The target is a pentapeptide repeat-containing protein from Alphaproteobacteria: MRQLVRERPKPRVNISGAFIRRSGLEGADLSHADLSEADAANSSFRGADFENTNLRGTKLQGADLRDARNLTEEQIRSAVIDERTRLPDHLAHLSPGNS

The starting binder is an antibody Fv: VH: QVQLVQSGAEVKKPGSSVKVSCKASGGSISRIDLSWVRQAPGQGLEWMGWILPILGVANYAQKFQGRVIITADESSNTAYMELNSLKSEDTAVYYCAKLDGFSLSKDEPEDDRNFNIWGQGTMVTVSS VL: DIVLTQTPLSLPVSLGDQASISCRSSQSVLDDDDEYLLHWYLQKPGQSPKLLIYKVSNRASGVPDRFSGSGSGTDFTLKISRVEAEDLGVYFCSQFQEDHSATFGAGTKLELK

This is the structural model for those sequences.
Amino acid sequence: MRQLVRERPKPRVNISGAFIRRSGLEGADLSHADLSEADAANSSFRGADFENTNLRGTKLQGADLRDARNLTEEQIRSAVIDERTRLPDHLAHLSPGNS
Amino acid sequence: QVQLVQSGAEVKKPGSSVKVSCKASGGSISRIDLSWVRQAPGQGLEWMGWILPILGVANYAQKFQGRVIITADESSNTAYMELNSLKSEDTAVYYCAKLDGFSLSKDEPEDDRNFNIWGQGTMVTVSS
Amino acid sequence: DIVLTQTPLSLPVSLGDQASISCRSSQSVLDDDDEYLLHWYLQKPGQSPKLLIYKVSNRASGVPDRFSGSGSGTDFTLKISRVEAEDLGVYFCSQFQEDHSATFGAGTKLELK
Repeated sequence: MRQLVRERPKPRVNISGAFIRRSGLEGADLSHADLSEADAANSSFRGADFENTNLRGTKLQGADLRDARNLTEEQIRSAVIDERTRLPDHLAHLSPGNS
Repeated sequence: QVQLVQSGAEVKKPGSSVKVSCKASGGSISRIDLSWVRQAPGQGLEWMGWILPILGVANYAQKFQGRVIITADESSNTAYMELNSLKSEDTAVYYCAKLDGFSLSKDEPEDDRNFNIWGQGTMVTVSS
Repeated sequence: DIVLTQTPLSLPVSLGDQASISCRSSQSVLDDDDEYLLHWYLQKPGQSPKLLIYKVSNRASGVPDRFSGSGSGTDFTLKISRVEAEDLGVYFCSQFQEDHSATFGAGTKLELK
């Protein structure tokens, strides 16, 4: 028996390809948002909500993601990070790491 | 191009509140990175706080924390700044200004250089 | 917080004079991309501020080339090579911060002698 689970999604914010570098976006509601291919390098997302956020190809070099909520390993692996990217503790193993 | 039009001048008593409106045209208020800045007579400019409604972000300068509330109403395309517990020192012209620090999509014009778009200002006079 | 100190606070001129206005920051305003996020605005009487110079030296659209900006570190300068009547007003330097806030200098009033 096949289970169909379909929740009606929240209205989606589409900022795919956005240029949001060097921006303080602490606590932002990014749930269900499309940030694919956005340039968010050196931005702060401390405490932001990433539930079901599309981060494919999102530039997050130097970004601060500490205390980010609902952020997944798959989302980070789909994004572009560097050694300056600050990750939540449970994702710290994904850091390129070299000090 | 985005334009910002503010509500008219107000005269208030100490201890009351004021709510100044800022209506956008030529763009959606929800996608505008909007700051409120005030200027007391003969004085400089003072940043009060900021909102970006589509991302649910609003922040206030420490001086105004607890007294200022910045909101937006998407259906009327209007932002509001409410300042509570007014004092004579709050007598000022209050401006809304679009802060261009980034572009929210590739489908919108990139306009990310500064406070390039300002409302006309709203004089708020607080006197007994 | 960053404090911006402008000098002079009042600058009397004759039309045609060269004018120079200084802005000093209490700490470096260099961002992560090695850019100074320091801007200049002109406010004419009864008007909103208008952008003149962004990121130290870039003229905003429609600003005449008699306006120029320079500086680095903590010291920045706005120059007007030949003052015209429409240049009279109050000049503010400002610093854009990555938390979307701005800090402004106290202003320099450019006025006729």

The site lies in target loops, where hydrophobic Val13, Ile15, Phe19, Ile20 and Leu25 adjoin the basic pair Arg21 and Arg22. The binder meets the hydrophobic residues with CDR-H2 and CDR-H3, and the arginines with acidic VL side chains. Binder residues are marked VH or VL and numbered sequentially along each chain; unmarked residues are the target's. Structures and outcomes alike are computed, so each verdict rests on prediction rather than experiment.

The first trial puts glycine in place of VH Arg31, lysine in place of VH Leu55 and histidine in place of VL Asp31. Computed binding goes down sharply. VH Leu55 originally rests against Leu25, and VL Asp31 pairs with Arg22. The variant cannot be placed reliably, so disruption of these contacts is only an inference.

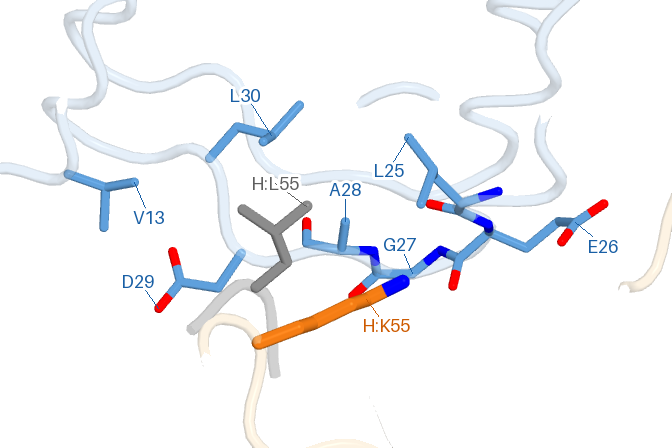
Lysine (orange) in place of VH Leu55 (gray), laid onto the earlier pose near target Leu25, Ala28 and Asp29 (blue). Dashes in these pictures mark polar contacts in a single prediction; the description keeps to bonds found in a majority of the models.

Isoleucine in place of VH Leu55, proline in place of VL Asp31 and tryptophan in place of VL Asp33 leave predicted binding about level. The two CDR-L1 aspartates give up their salt bridges, while tryptophan lies against Arg22 and Asn42 and isoleucine reaches Ile15 as well as Leu25. Packing may offset the lost charge pairing. The start remains the working design.

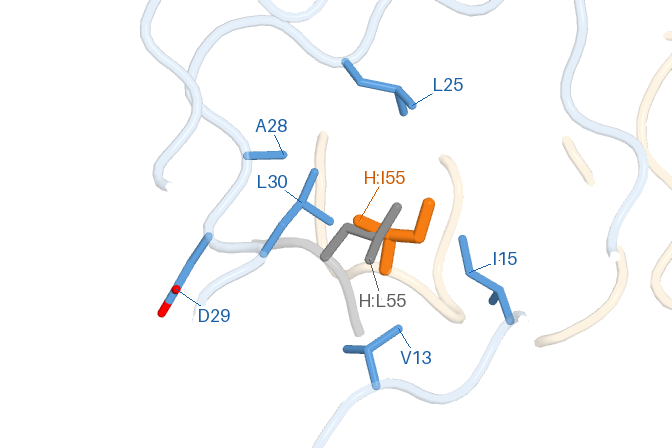
Isoleucine in place of VH Leu55, near target Ile15 and Leu25.

With tryptophan in place of VH Leu55 and valine in place of VH Phe102, the Fv is predicted to bind far worse. The original side chains cover Leu25 and Ile20, respectively. Crowding one contact and underfilling the other could be responsible, but no dependable structure shows this.

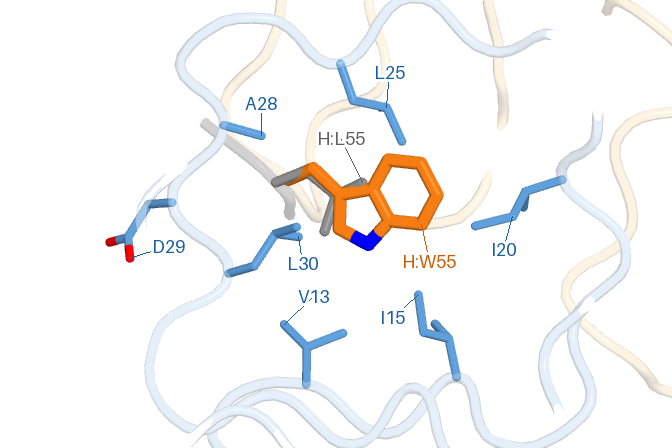
Tryptophan in place of VH Leu55, with target Ile15, Ile20 and Leu25.

Alanine in place of VH Ser103, phenylalanine in place of VH Arg113 and isoleucine in place of VL Asp99 are together computed to be favorable. Alanine keeps the main-chain hydrogen bond to Phe19, which needs no hydroxyl. Phenylalanine finds no lasting contact, and isoleucine only grazes the target around Gly24. The benefit may be indirect, since VH Leu55 gains packing with Ile15 and Leu30. All three substitutions enter the working design.

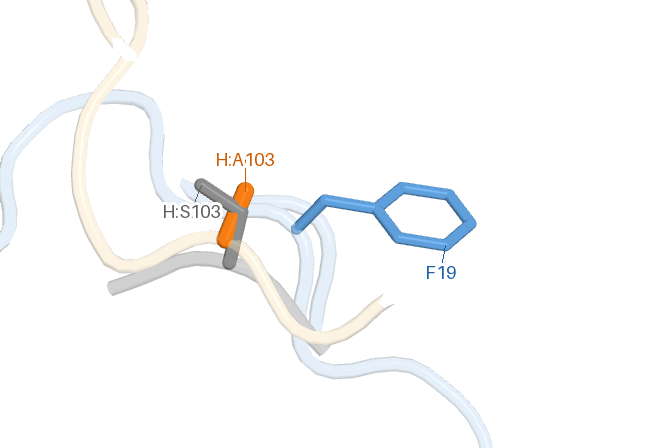
Alanine in place of VH Ser103, beside target Phe19.

The next trial has isoleucine in place of VH Leu55, tryptophan in place of VL Asp32 and glutamate in place of VL Asp33. The predicted effect is strongly negative. Isoleucine loses the leucine's Ile15 contact and its backbone bond to Asp29, while tryptophan trades a hydrogen bond to Asn42 for packing. Glutamate preserves the Arg21 salt bridge, making the other two likelier causes.

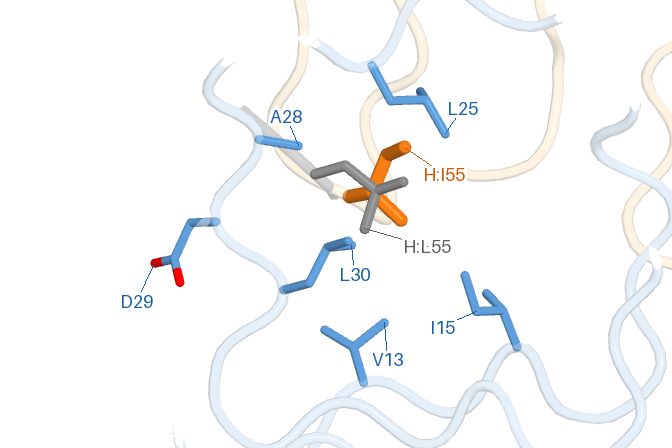
Isoleucine in place of VH Leu55, near target Leu25, Asp29 and Leu30.

Arginine in place of VL Asp31, with aspartate in place of VL Gln97, sends computed binding steeply down. The arginine still lies against Arg22, now bringing two positive charges together, so repulsion is plausible. Neither residue at VL 97 holds a contact here.

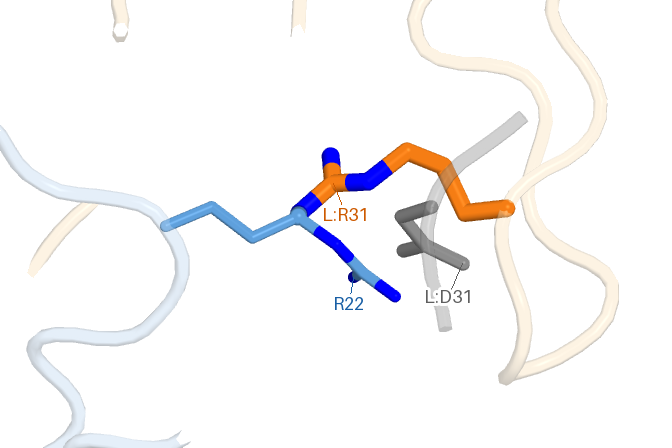
Arginine in place of VL Asp31, beside target Arg22.

Phenylalanine in place of VH Leu55, tryptophan in place of VH Leu104 and leucine in place of VH Glu110 are computed to be highly unfavorable. In the working design both leucines touch Ile15, and the glutamate lies against Phe19. Two aromatic replacements may overfill the space around Ile15, although the variant's pose is too uncertain to tell.

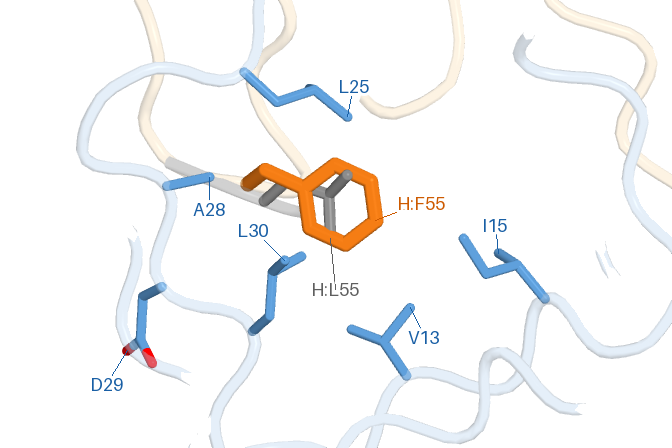
Phenylalanine in place of VH Leu55, with target Ile15, Leu25 and Leu30.

With arginine in place of VH Asp33 and tyrosine in place of VL Leu37, the design is predicted to bind better. The long CDR-H1 arginine hydrogen-bonds to Ser23, where aspartate had no regular partner. Tyrosine turns a glancing contact with Arg22 into packing, as suits an aromatic ring beside a guanidinium group. Both are kept, although the VH Leu55 bond to Asp29 disappears.

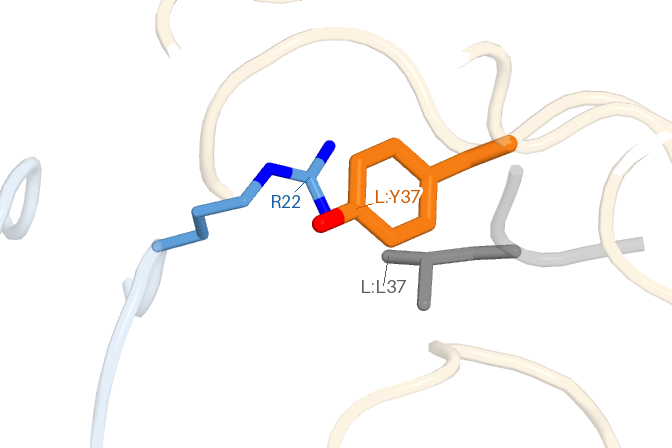
Tyrosine in place of VL Leu37, beside target Arg22.

Serine in place of VH Arg33 and proline in place of VL Asp33 have a negative predicted effect. Serine loses the Ser23 bond, probably for lack of reach. Proline removes only a faint contact with Arg22, though it may also constrain CDR-L1.

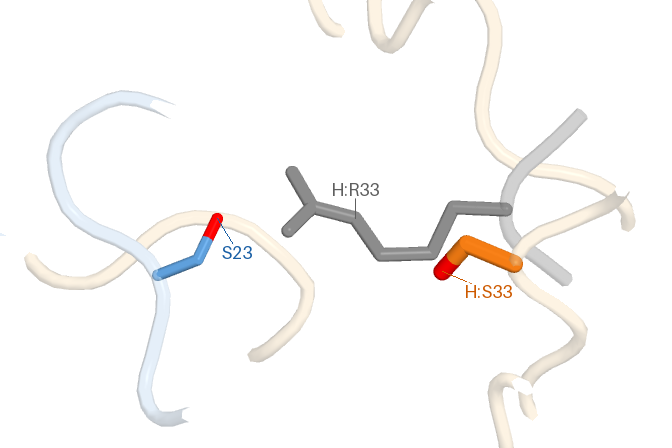
Serine in place of VH Arg33, with target Ser23.

Phenylalanine in place of VH Ile54 comes next, with leucine in place of VH Phe102 and threonine in place of VH Ser105. Computed binding goes far down. The new phenylalanine and leucine still meet Ile15 and Ile20, and threonine stays peripheral. However, VH Leu55 leaves Ile15, VH Pro109 leaves Phe19, and VH Asp111 loses its salt bridge to Arg21. New polar contacts from CDR-L1 apparently cannot compensate.

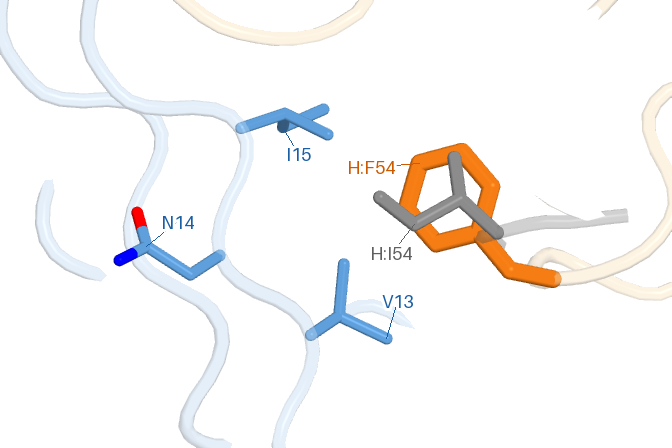
Phenylalanine in place of VH Ile54, near target Val13 and Ile15.

For isoleucine in place of VH Leu52, alanine in place of VH Pro109 and aspartate in place of VL Glu98, the predicted effect is positive. Isoleucine, branching nearer the backbone, gives CDR-H2 a contact with Ile20 that leucine lacked. Alanine still meets Phe19, and aspartate still brushes Arg22. The added hydrophobic packing is a likely explanation, though it is not tested alone. All three are carried forward.

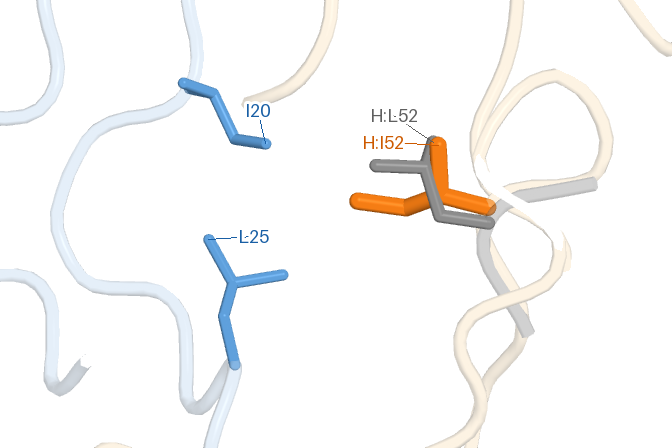
Isoleucine in place of VH Leu52, near target Ile20 and Leu25.

Leucine in place of VH Val57 and serine in place of VL Asp33 are computed to be roughly neutral. Leucine covers Leu25 and Ala28 as valine does, and neither residue at VL 33 engages the target. The working design is unchanged.

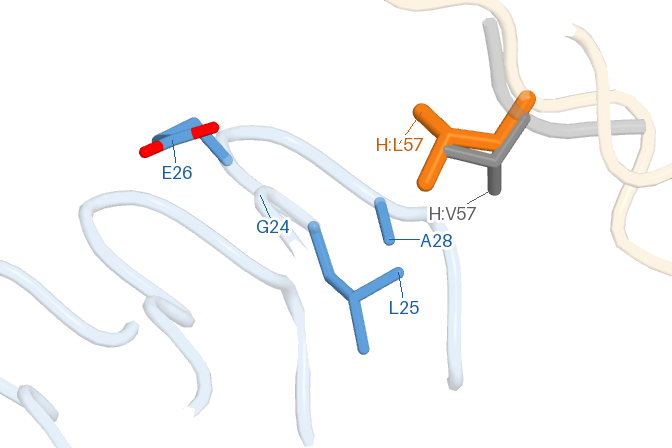
Leucine in place of VH Val57, near target Leu25 and Ala28.

A variant with leucine in place of VH Phe102, tryptophan in place of VH Phe113 and glycine in place of VL Asp32 is predicted to bind much worse. By now VH Phe113 lies against Arg21 and Arg22, and VL Asp32 forms a salt bridge with Arg84. Both interactions vanish. Leucine retains Ile20, but CDR-H2 loses packing on Ile15 and Ile20, so several causes are possible.

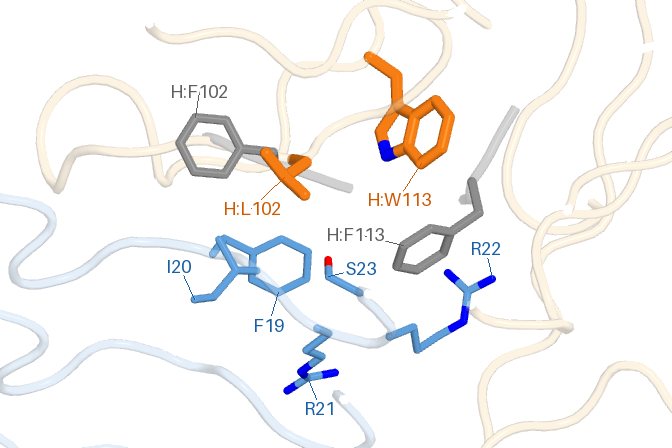
Leucine in place of VH Phe102 and tryptophan in place of VH Phe113, with target Ile20, Arg21 and Arg22.

Valine in place of VH Ala103, with leucine in place of VL Phe96, is computed to be strongly unfavorable. The backbone bond from VL 96 to Arg22 survives, but that from VH 103 to Phe19 is lost, along with other CDR-H3 packing on Phe19. A branched side chain may prevent the main chains from approaching closely.

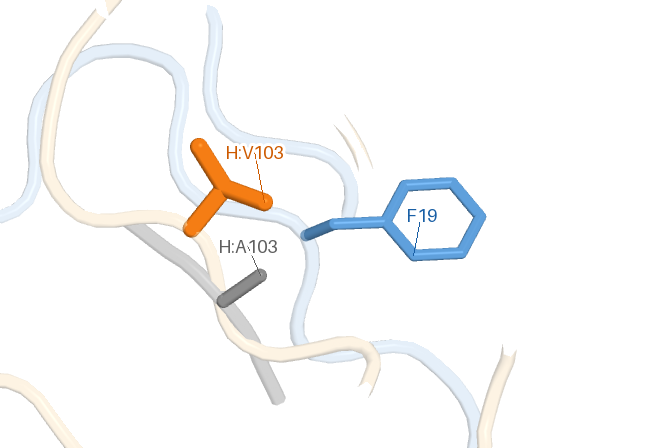
Valine in place of VH Ala103, beside target Phe19.

With isoleucine in place of VH Leu104, asparagine in place of VL Gln97 and valine in place of VL Ile99, computed binding goes down. Isoleucine only skims Ile15, where leucine packs, and asparagine loses a backbone hydrogen bond that the glutamine now makes to Arg22. Valine maintains contact with Arg22 and seems less likely to be responsible.

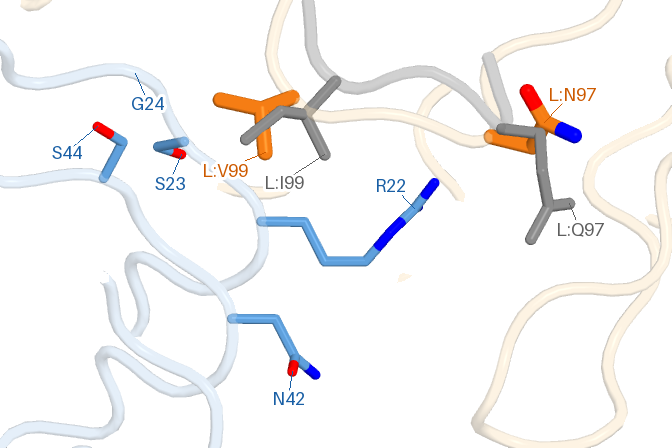
Valine in place of VL Ile99 and asparagine in place of VL Gln97, near target Arg22 and Ser23.

Tyrosine in place of VH Phe102 and glutamate in place of VL Gln97 have a large negative predicted effect. Tyrosine stays on Ile20, but its hydroxyl may be ill suited to that nonpolar neighborhood, and VH Ile52 loses contact there. Arg22 gains partners elsewhere but loses its backbone bonds from both VL 96 and VL 97.

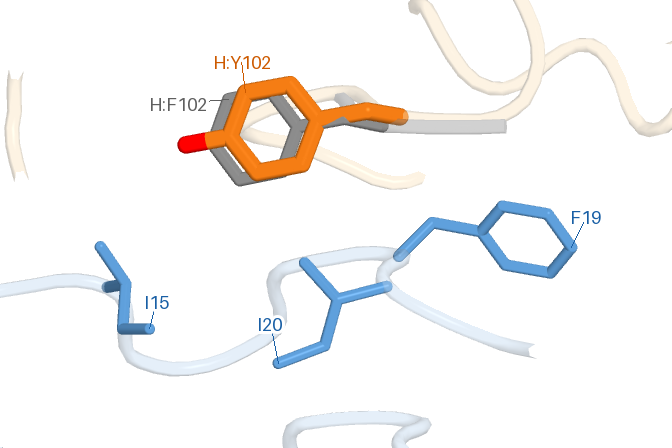
Tyrosine in place of VH Phe102, near target Ile15, Phe19 and Ile20.

Given glutamine in place of VH Arg33 and leucine in place of VH Phe102, the Fv is predicted to bind far worse. The Ser23 bond disappears and the binder shifts on the target. Although leucine touches Ile20, VH Ile52 no longer does, and VH Asn59 loses its bond to Gly24. The two original residues may help seat their neighbors.

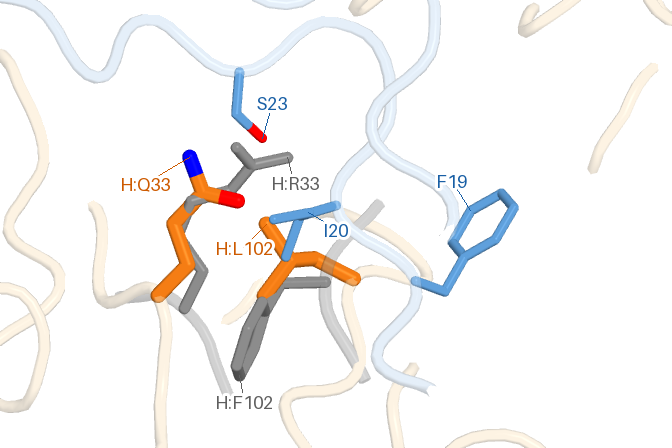
Leucine in place of VH Phe102 and glutamine in place of VH Arg33, with target Ile20 and Ser23.

The best design carries Arg33, Ile52, Ala103, Ala109 and Phe113 in VH, and Tyr37, Asp98 and Ile99 in VL. Its interface is modelled with confidence, and it is predicted to bind far better than the start: VH: QVQLVQSGAEVKKPGSSVKVSCKASGGSISRIRLSWVRQAPGQGLEWMGWIIPILGVANYAQKFQGRVIITADESSNTAYMELNSLKSEDTAVYYCAKLDGFALSKDEAEDDFNFNIWGQGTMVTVSS VL: DIVLTQTPLSLPVSLGDQASISCRSSQSVLDDDDEYYLHWYLQKPGQSPKLLIYKVSNRASGVPDRFSGSGSGTDFTLKISRVEAEDLGVYFCSQFQDIHSATFGAGTKLELK

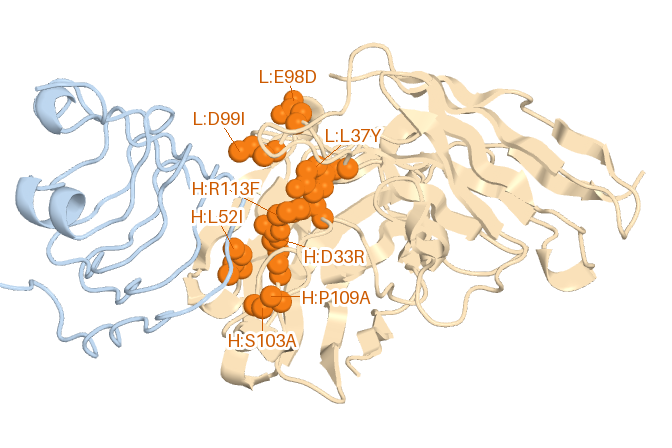
The final complex, with the target pale blue, the binder pale orange and side chains that differ from the start as orange spheres.

Because the substitutions come in groups, preferences at single positions are inferences. On the hydrophobic patch, the predictions favor closely fitted aliphatic side chains: VH Ile54, VH Leu55 and VH Leu104 around Ile15, and VH Ile52 joining the ring of VH Phe102 on Ile20. They also favor a small residue at VH 103 for backbone pairing with Phe19, and a long hydrogen-bond donor, VH Arg33, for Ser23.

Around the target's arginines, they favor aromatic packing from VH Phe113 and VL Tyr37, intact CDR-L3 backbone bonds to Arg22, and acidic residues at VL 31 and VL 32, though the VL 31 salt bridge appears dispensable. VH 57 and VL 33 allow some latitude. The predictions argue against positive charge at VL 31, charge or aromatic bulk at VH 55, branching at VH 103, and replacing VH Phe102 or VL Gln97, even with close chemical relatives.